Engineer: The target is a bacterial large polyvalent protein-associated domain-containing protein.

Target sequence: MDEDIFGKKDNSFNYQMLSRLKQDCNYFLGNGNRSERSLWAGSVDGQIAEMKSLWEQFSEDEKPEWLTYEEILDYEKKMKQDELKEEDK

Starting nanobody, numbered sequentially rather than by an antibody scheme: QVQLQESGGGLVQPGGSLRLSCAASGLGSIVVAMGWFRQAPGKEREFVAMISLVTDRTDYADSVKGRFTISRDNGKNTVYLQMDSLKPEDTAVYYCAARSFDSFGSSPRDAFTSWGQGTQVTVSS

Modelled complex:
Amino acid sequence: MDEDIFGKKDNSFNYQMLSRLKQDCNYFLGNGNRSERSLWAGSVDGQIAEMKSLWEQFSEDEKPEWLTYEEILDYEKKMKQDELKEEDK
Amino acid sequence: QVQLQESGGGLVQPGGSLRLSCAASGLGSIVVAMGWFRQAPGKEREFVAMISLVTDRTDYADSVKGRFTISRDNGKNTVYLQMDSLKPEDTAVYYCAARSFDSFGSSPRDAFTSWGQGTQVTVSS
């Protein structure tokens, strides 16, 4: 059982991991009050980078139907939006 | 649980280099990230570096960027911290840490849950 702890994970694990990364983003934008401490990566930039990297590891026909790359970019925009004041409705 | 064993600490002159190693073992563990932290006397433990075992992405504390490099050895369950251009302020006990995956409702900020015993790094003339 002490095989390759550091080896590549399979698709099943990677879907679960990506789902958790997305879930952390939703919490950050909602009830997490934009606290970076609630993110897996501990920062917005790190969270988005991890999501992009993991998403890109899936082959085209294995990309999750519940998360597109465009949605990751939308998360990035929303999570960095505290630079945009309330004038941006 | 995952067991972590650090090595490679020691005494070195300013400007010198050291390479820390952290060997991981453990039955049934799913580790998603490895990291290095350090604690100087009288200070709180601080983040140094991490590597994602899922994506190989790395992160560093600002104070060590460009001087320290985290890496891993495929197949040996070992992570390294190469420390170059060492300064007296890098003096600390360095700890290896692991973050396991937990999909069962753990706190979003359950950070690194497994820790080594630490290895002393001293940078002095």

Analyst: Every structure and outcome here is predicted, and none rests on measurement.

Engineer: In the nanobody, do valine 31 to isoleucine, alanine 33 to arginine, leucine 53 to isoleucine and phenylalanine 104 to leucine compromise predicted binding?

Analyst: Yes, they compromise it, so the starting design stays. Val31, Ala33 and Leu53 originally rest against the target's Ile5, Trp40 and Phe6, respectively. Arginine may be too large beside Trp40, but the variant has no reliable placement to confirm that.

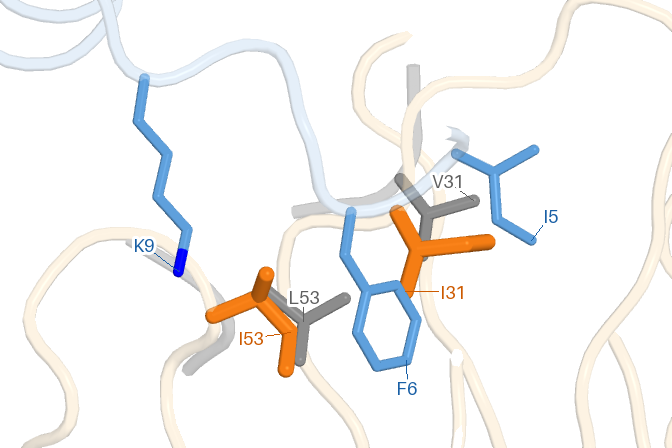
Valine 31 and leucine 53 to isoleucine near target Ile5, Phe6 and Lys9, with old side chains gray, new ones orange and target residues blue. Throughout, dashed lines are the polar contacts of just the one model drawn; the text follows the consensus of the predictions, so the two can differ.

Engineer: Do valine 31 to isoleucine and phenylalanine 101 to leucine disrupt the modelled association?

Analyst: Yes, it is disrupted. Ile31 only grazes the target's Ile5 and Lys9, losing a backbone hydrogen bond to the latter. In CDR3, Phe101 spans target Phe13, Gln16 and Met17, whereas leucine keeps only Phe13. That patch probably suits a broad ring.

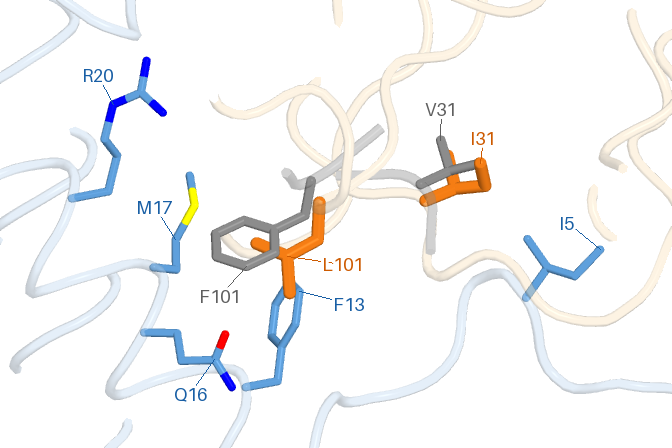
Phenylalanine 101 to leucine and valine 31 to isoleucine, with target Ile5, Phe13, Gln16 and Met17.

Engineer: Do serine 29 to lysine and threonine 55 to serine leave predicted binding unchanged?

Analyst: No, it goes down. Neither residue at 29 makes steady contact. In CDR2, Ser55 keeps the hydrogen bond to the target's Glu50 but loses contact with Ser53 and Leu54 on that helix, suggesting that threonine's methyl group matters.

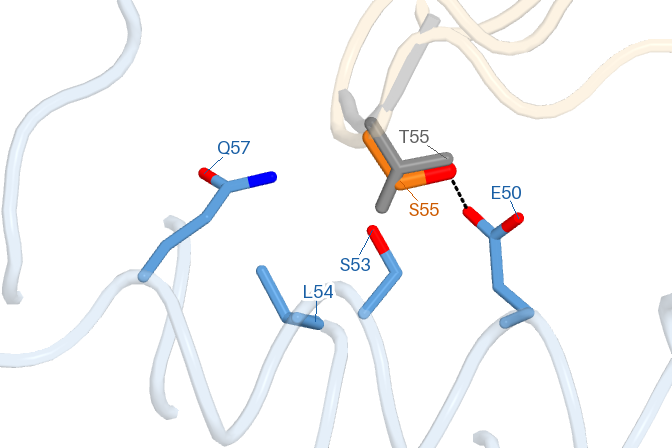
Threonine 55 to serine, with target Glu50, Ser53 and Leu54.

Engineer: How does valine 31 to threonine with proline 108 to arginine compare in predicted affinity?

Analyst: It outperforms the starting design, and both substitutions carry forward. Thr31 gives up the target's Ile5 but keeps its backbone bond to Lys9, while Arg108 brushes target Ala41 and Ser43. The binder's Leu27 now covers Ile5, and Ser29 and Phe101 gain backbone bonds to target Lys9 and Arg20. These indirect gains may outweigh some lost contacts with target Phe6.

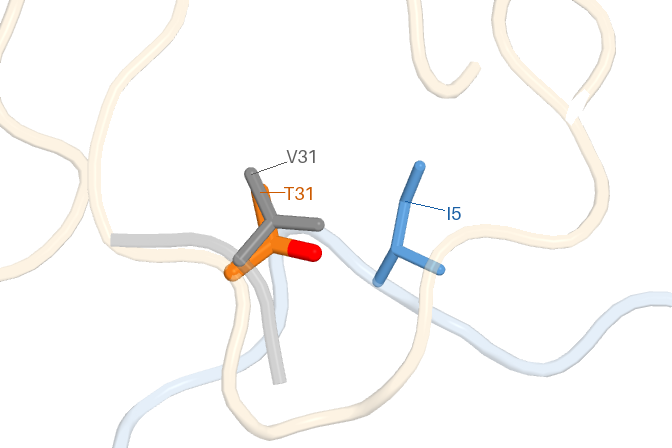
Valine 31 to threonine beside target Ile5.

Engineer: Do leucine 27 to phenylalanine, glycine 28 to methionine, arginine 57 to lysine and arginine 108 to threonine help, or are they a liability?

Analyst: They are a large predicted liability, leaving no trustworthy complex. Bulkier residues at 27 and 28 could crowd the target's Ile5. Lysine retains the charge that pairs Arg57 with target Glu50, but lacks its flat guanidinium group. The cause remains unresolved.

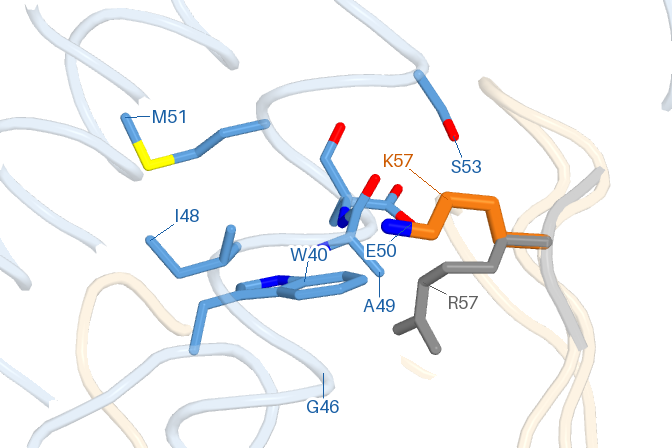
Arginine 57 to lysine, overlaid on the earlier pose, with target Gly46, Ala49 and Glu50.

Engineer: Sort serine 29 to isoleucine, valine 32 to threonine, phenylalanine 104 to arginine and serine 106 to alanine: stronger binder, weaker binder or no change?

Analyst: Stronger, by prediction, and this becomes the best design so far. Ile29 adds side-chain contact with the target's Lys9. Thr32 keeps valine's shape and its contacts with target Phe13 and Trp40, adding Met17 and a hydrogen bond to Trp40. Arg104 forms a salt bridge with target Asp24, though near the like-charged Arg20, and Ala106 loosens contact with target Arg37. The credit belongs to the set.

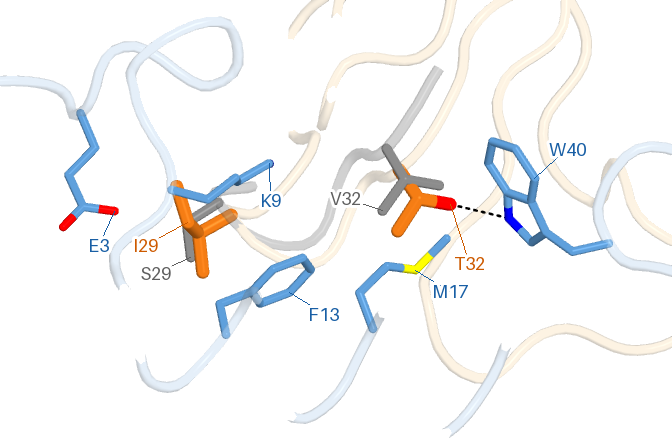
Serine 29 to isoleucine and valine 32 to threonine, with target Lys9, Phe13, Met17 and Trp40.

Engineer: Do arginine 57 to tryptophan and serine 107 to asparagine compromise binding relative to the best design so far?

Analyst: Yes, in the prediction they do. Trp57 lies against the target's Trp40, Ala41 and Gly46, but loses the Glu50 salt bridge and a hydrogen bond to Gly46's backbone. Asn107 drops a faint contact with target Arg37. Aromatic surface seems a poor exchange for those polar links.

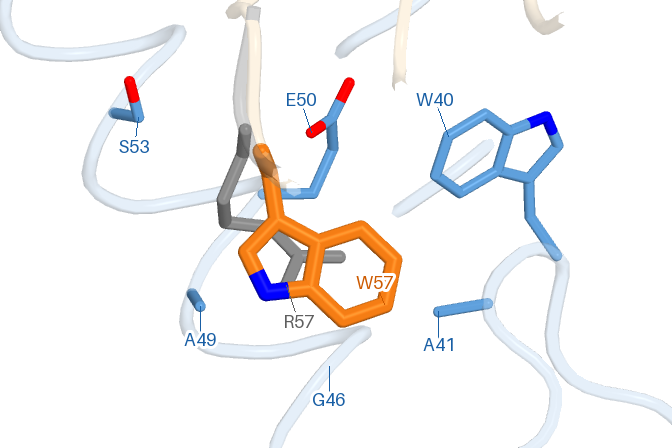
Arginine 57 to tryptophan, with target Trp40, Ala41, Gly46 and Glu50.

Engineer: Do isoleucine 29 to leucine, leucine 53 to glutamine, threonine 55 to proline and aspartate 59 to glutamate disrupt association?

Analyst: Yes, severely in the model, with no dependable pose. Glutamine puts a polar group where Leu53 meets the target's Phe6, and proline removes the hydroxyl available to target Glu50. Either is a plausible cause.

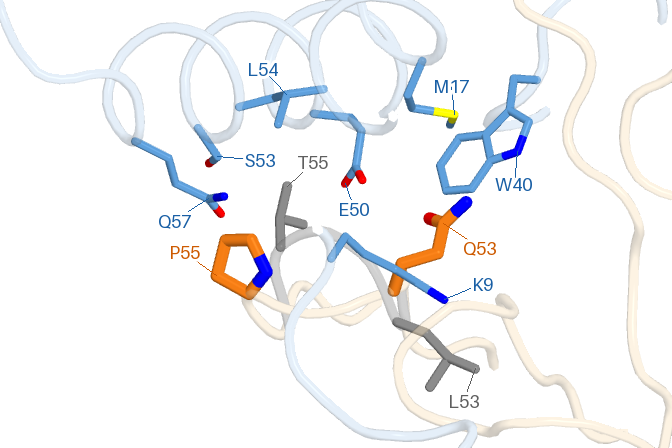
Threonine 55 to proline and leucine 53 to glutamine, overlaid on the earlier pose, with target Glu50, Ser53 and Leu54.

Engineer: Do isoleucine 29 to serine, threonine 32 to valine, arginine 104 to proline and serine 107 to aspartate leave binding unchanged?

Analyst: No, predicted binding falls. The CDR1 reversions surrender side-chain contact with the target's Lys9 and Met17, plus the hydrogen bond to Trp40. Pro104 also loses the salt bridge to target Asp24, so several losses could contribute.

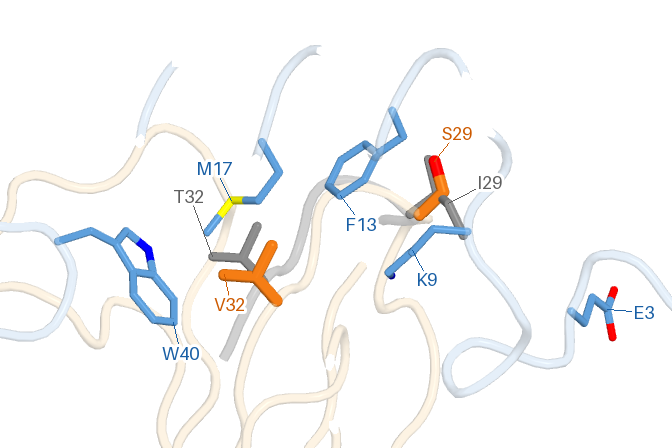
Threonine 32 to valine and isoleucine 29 to serine, with target Lys9, Met17 and Trp40.

Engineer: How does the variant with leucine 27 to threonine, arginine 57 to serine, aspartate 59 to serine and glycine 105 to proline compare?

Analyst: Its predicted affinity falls far short. Thr27 leaves the target's Ile5, Ser57 offers Glu50 a hydrogen bond instead of a salt bridge, and Pro105 meets target Gln23. The binder shifts, breaking Ile29's bond to target Lys9 and Thr32's to Trp40. Proline's rigidity may contribute.

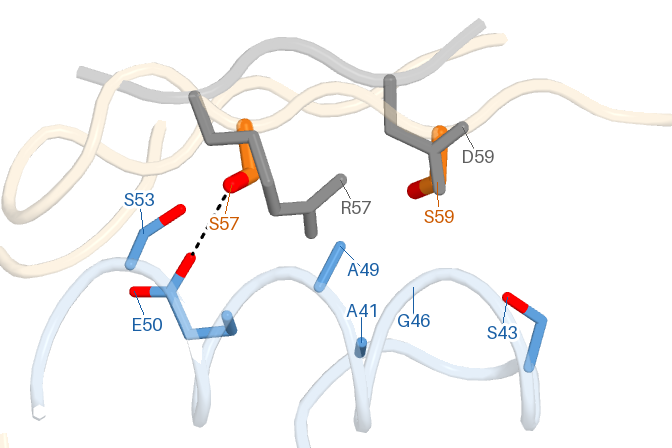
Arginine 57 and aspartate 59 to serine, with target Ala41, Gly46 and Glu50.

Engineer: Are leucine 27 to isoleucine, isoleucine 30 to threonine, serine 52 to glycine and alanine 106 to glycine an improvement or a liability?

Analyst: A major predicted liability. Positions 27 and 30 release the target's Ile5 and Phe13, and Gly52 has no hydroxyl for Glu50. The pose moves, and CDR1's backbone bonds to target Lys9 disappear. Gly106 gains a backbone bond with target Trp40, apparently too little to compensate.

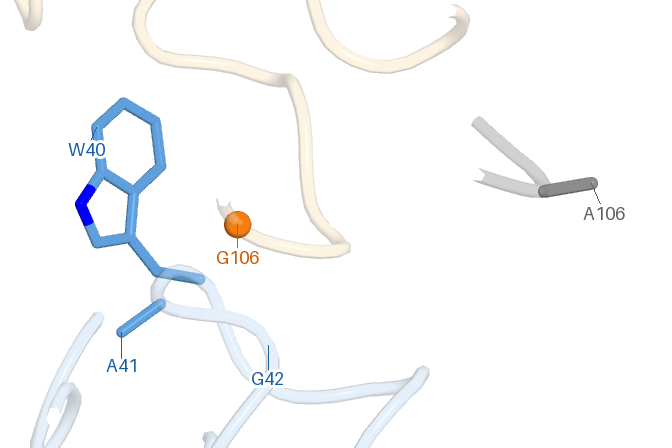
Alanine 106 to glycine, with the old binder overlaid on the new pose, beside target Trp40, Ala41 and Gly42.

Engineer: Stronger, weaker or no change: isoleucine 30 to tyrosine, serine 52 to tyrosine, leucine 53 to glutamate and threonine 55 to valine?

Analyst: Much weaker, by prediction, and the placement is uncertain. Both small hydroxyl residues bonding to the target's Glu50 are replaced, and a charge takes leucine's place beside Phe6. CDR2 probably no longer complements either site.

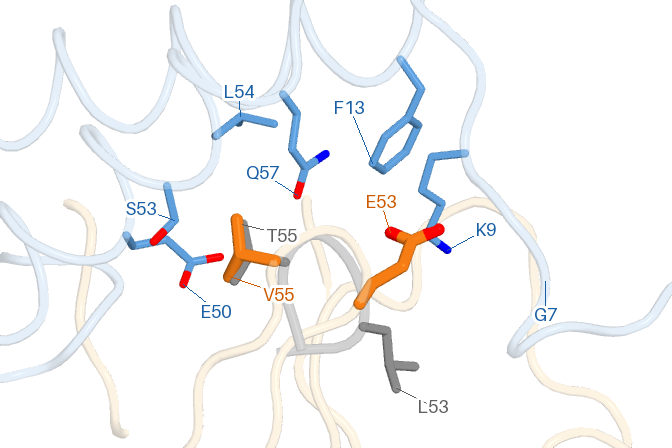
Threonine 55 to valine and leucine 53 to glutamate, overlaid on the earlier pose, with target Phe13, Glu50 and Leu54.

Engineer: Do leucine 27 to arginine, serine 52 to arginine, arginine 99 to threonine and phenylalanine 101 to tyrosine compromise binding?

Analyst: Yes, the prediction is far worse, without a credible arrangement to inspect. Arg99 normally lies against the target's Trp40 and bonds to its backbone, which short threonine may not manage. Arginine could also be too big for Ser52's place beside target Glu50.

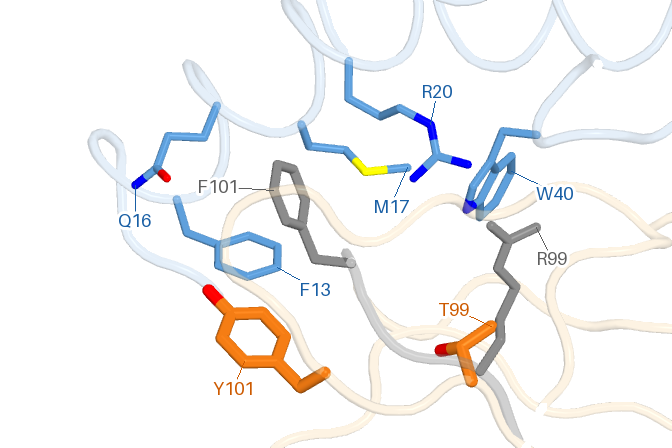
Phenylalanine 101 to tyrosine and arginine 99 to threonine, overlaid on the earlier pose, with target Phe13, Arg20 and Trp40.

Engineer: Do leucine 27 to glutamate, leucine 53 to isoleucine, phenylalanine 101 to tyrosine and serine 103 to threonine disrupt association?

Analyst: Yes, the modelled association suffers greatly. Ile53 still meets the target's Phe6, Tyr101 keeps most of the ring's contacts and bonds to Gln16's backbone, and Thr103 changes little. Glu27, however, abandons target Ile5, and CDR1 loses its backbone bonds to Lys9. That makes 27 the likeliest suspect.

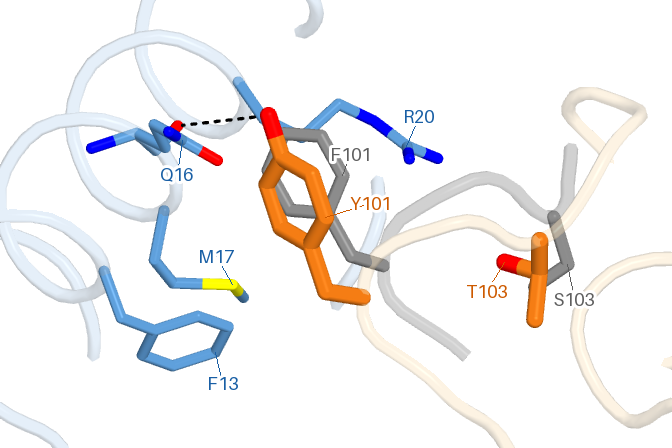
Phenylalanine 101 to tyrosine and serine 103 to threonine, with target Phe13, Gln16, Met17 and Arg20.

Engineer: Is binding unchanged by isoleucine 29 to serine, threonine 32 to valine, aspartate 102 to asparagine and arginine 108 to proline?

Analyst: No, it is predicted to drop. Position 102 stays out of contact, and Pro108 trades a bond to the target's Ala41 backbone for contact with Gly42. The CDR1 reversions repeat their earlier losses, this time with Arg104 retained, which supports keeping Ile29 and Thr32.

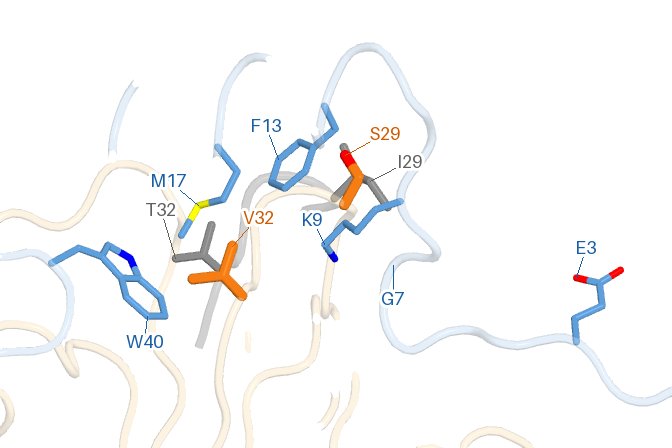
Threonine 32 to valine and isoleucine 29 to serine, with target Lys9, Phe13, Met17 and Trp40.

Engineer: How does serine 103 to arginine with alanine 106 to glycine, serine 107 to asparagine and phenylalanine 112 to tyrosine compare?

Analyst: It outperforms the best design so far in predicted affinity and replaces it. Arg103 bonds through its backbone to the target's Arg20, which serine only skimmed. Gly106 and Gly105 pair backbone to backbone with target Trp40 and Arg37, and Arg104 now rests on Ser38. Asn107 grazes target Ala41, while Tyr112 makes no steady contact. Glycine's flexibility plausibly lets CDR3 follow this target loop, though no round tests it alone.

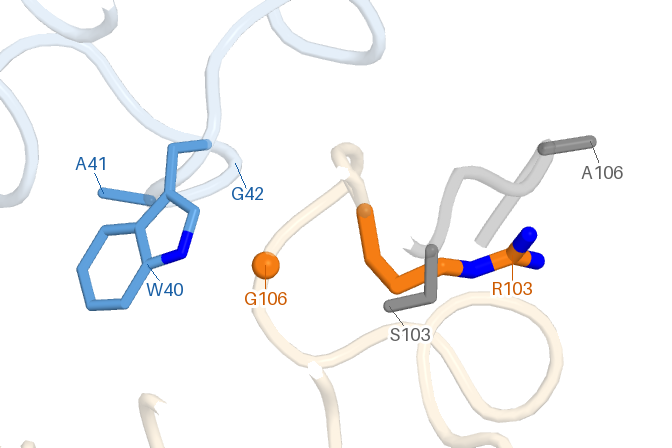
Alanine 106 to glycine and serine 103 to arginine, with the old binder overlaid on the new pose, near target Trp40, Ala41 and Gly42.

Engineer: Do glycine 28 to phenylalanine, threonine 31 to glutamate, threonine 55 to histidine and arginine 108 to glutamine help or hurt?

Analyst: They hurt predicted binding badly. His55 keeps the target's Ser53 but loses Glu50 and Leu54, while Glu31 exchanges the bond to Lys9 for contact with Phe13. The binder shifts, and Thr32 leaves target Phe13 and Met17. The larger side chains may be displacing both loops.

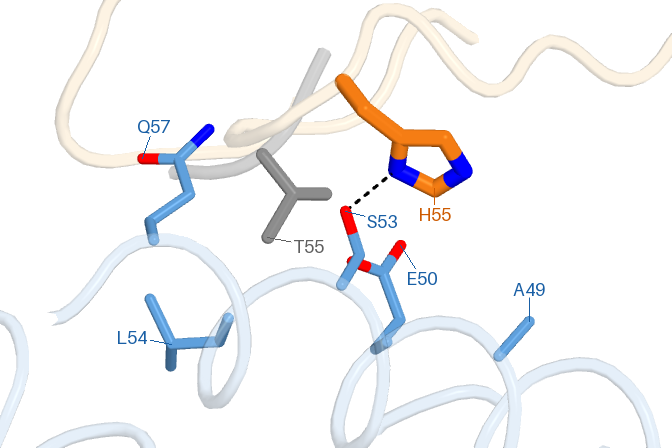
Threonine 55 to histidine, with target Glu50, Ser53 and Leu54.

Engineer: Stronger, weaker or no change: glycine 28 to valine, threonine 31 to valine, arginine 57 to asparagine and arginine 104 to asparagine?

Analyst: Essentially no predicted change, so the best design so far stays. The valines preserve the earlier contacts. Asn57 replaces the salt bridge with hydrogen bonds to the target's Ala49 backbone, Glu50 and Ser53. Asn104 bonds to target Arg20 and the Ser38 backbone, and binder Asp110 gains a salt bridge with target Arg37. The gains seem to balance the losses.

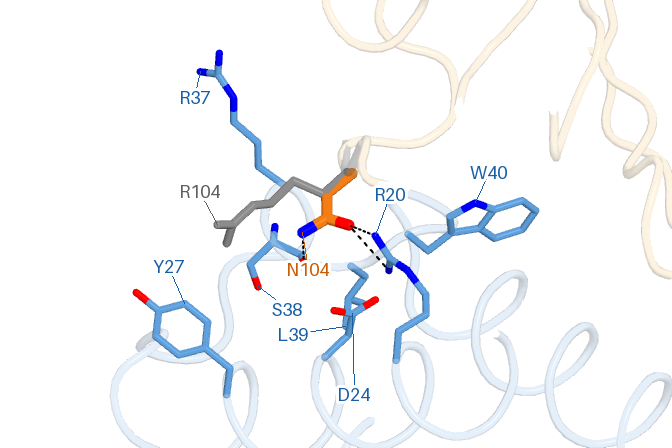
Arginine 104 to asparagine, with target Arg20, Ser38, Leu39 and Trp40.

Engineer: Which design is best overall?

Analyst: The one from round sixteen, which also carries substitutions from rounds four and six. It has a confident modelled interface and far better predicted binding than the start.

Its sequence: QVQLQESGGGLVQPGGSLRLSCAASGLGIITTAMGWFRQAPGKEREFVAMISLVTDRTDYADSVKGRFTISRDNGKNTVYLQMDSLKPEDTAVYYCAARSFDRRGGNRRDAYTSWGQGTQVTVSS

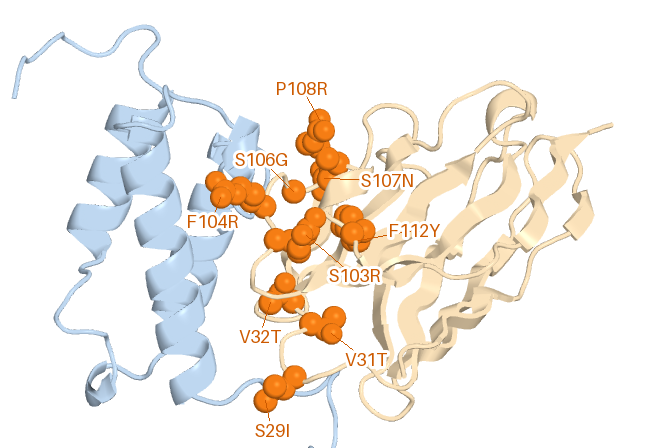
The whole final complex, with the target pale blue, the binder pale orange and side chains that differ from the start as orange spheres.

Engineer: What does this target want from a binder?

Analyst: The predictions favor hydrophobic cover for its N-terminal loop: binder Leu27 on Ile5, and Met34, Leu53 and framework Val79 around Phe6, whose backbone bonds to binder Arg72 and Asn77. Positions 29 and 31 should keep their backbone bonds to target Lys9. Over the helix bearing Phe13 and Met17, the binder does best with Phe101 and Thr32, the latter also bonding to target Trp40.

Target Glu50 suits the small hydroxyl residues Ser52 and Thr55, with arginine, or perhaps asparagine, at 57. In CDR3, Arg99 and the glycines at 105 and 106 hold the target's backbone from Arg37 to Trp40.

The predictions discourage replacing Leu27, putting polar or charged groups at 53, changing 52 or 55, and shrinking 99 or 101. Those substitutions all come in combinations, so each warning is an inference.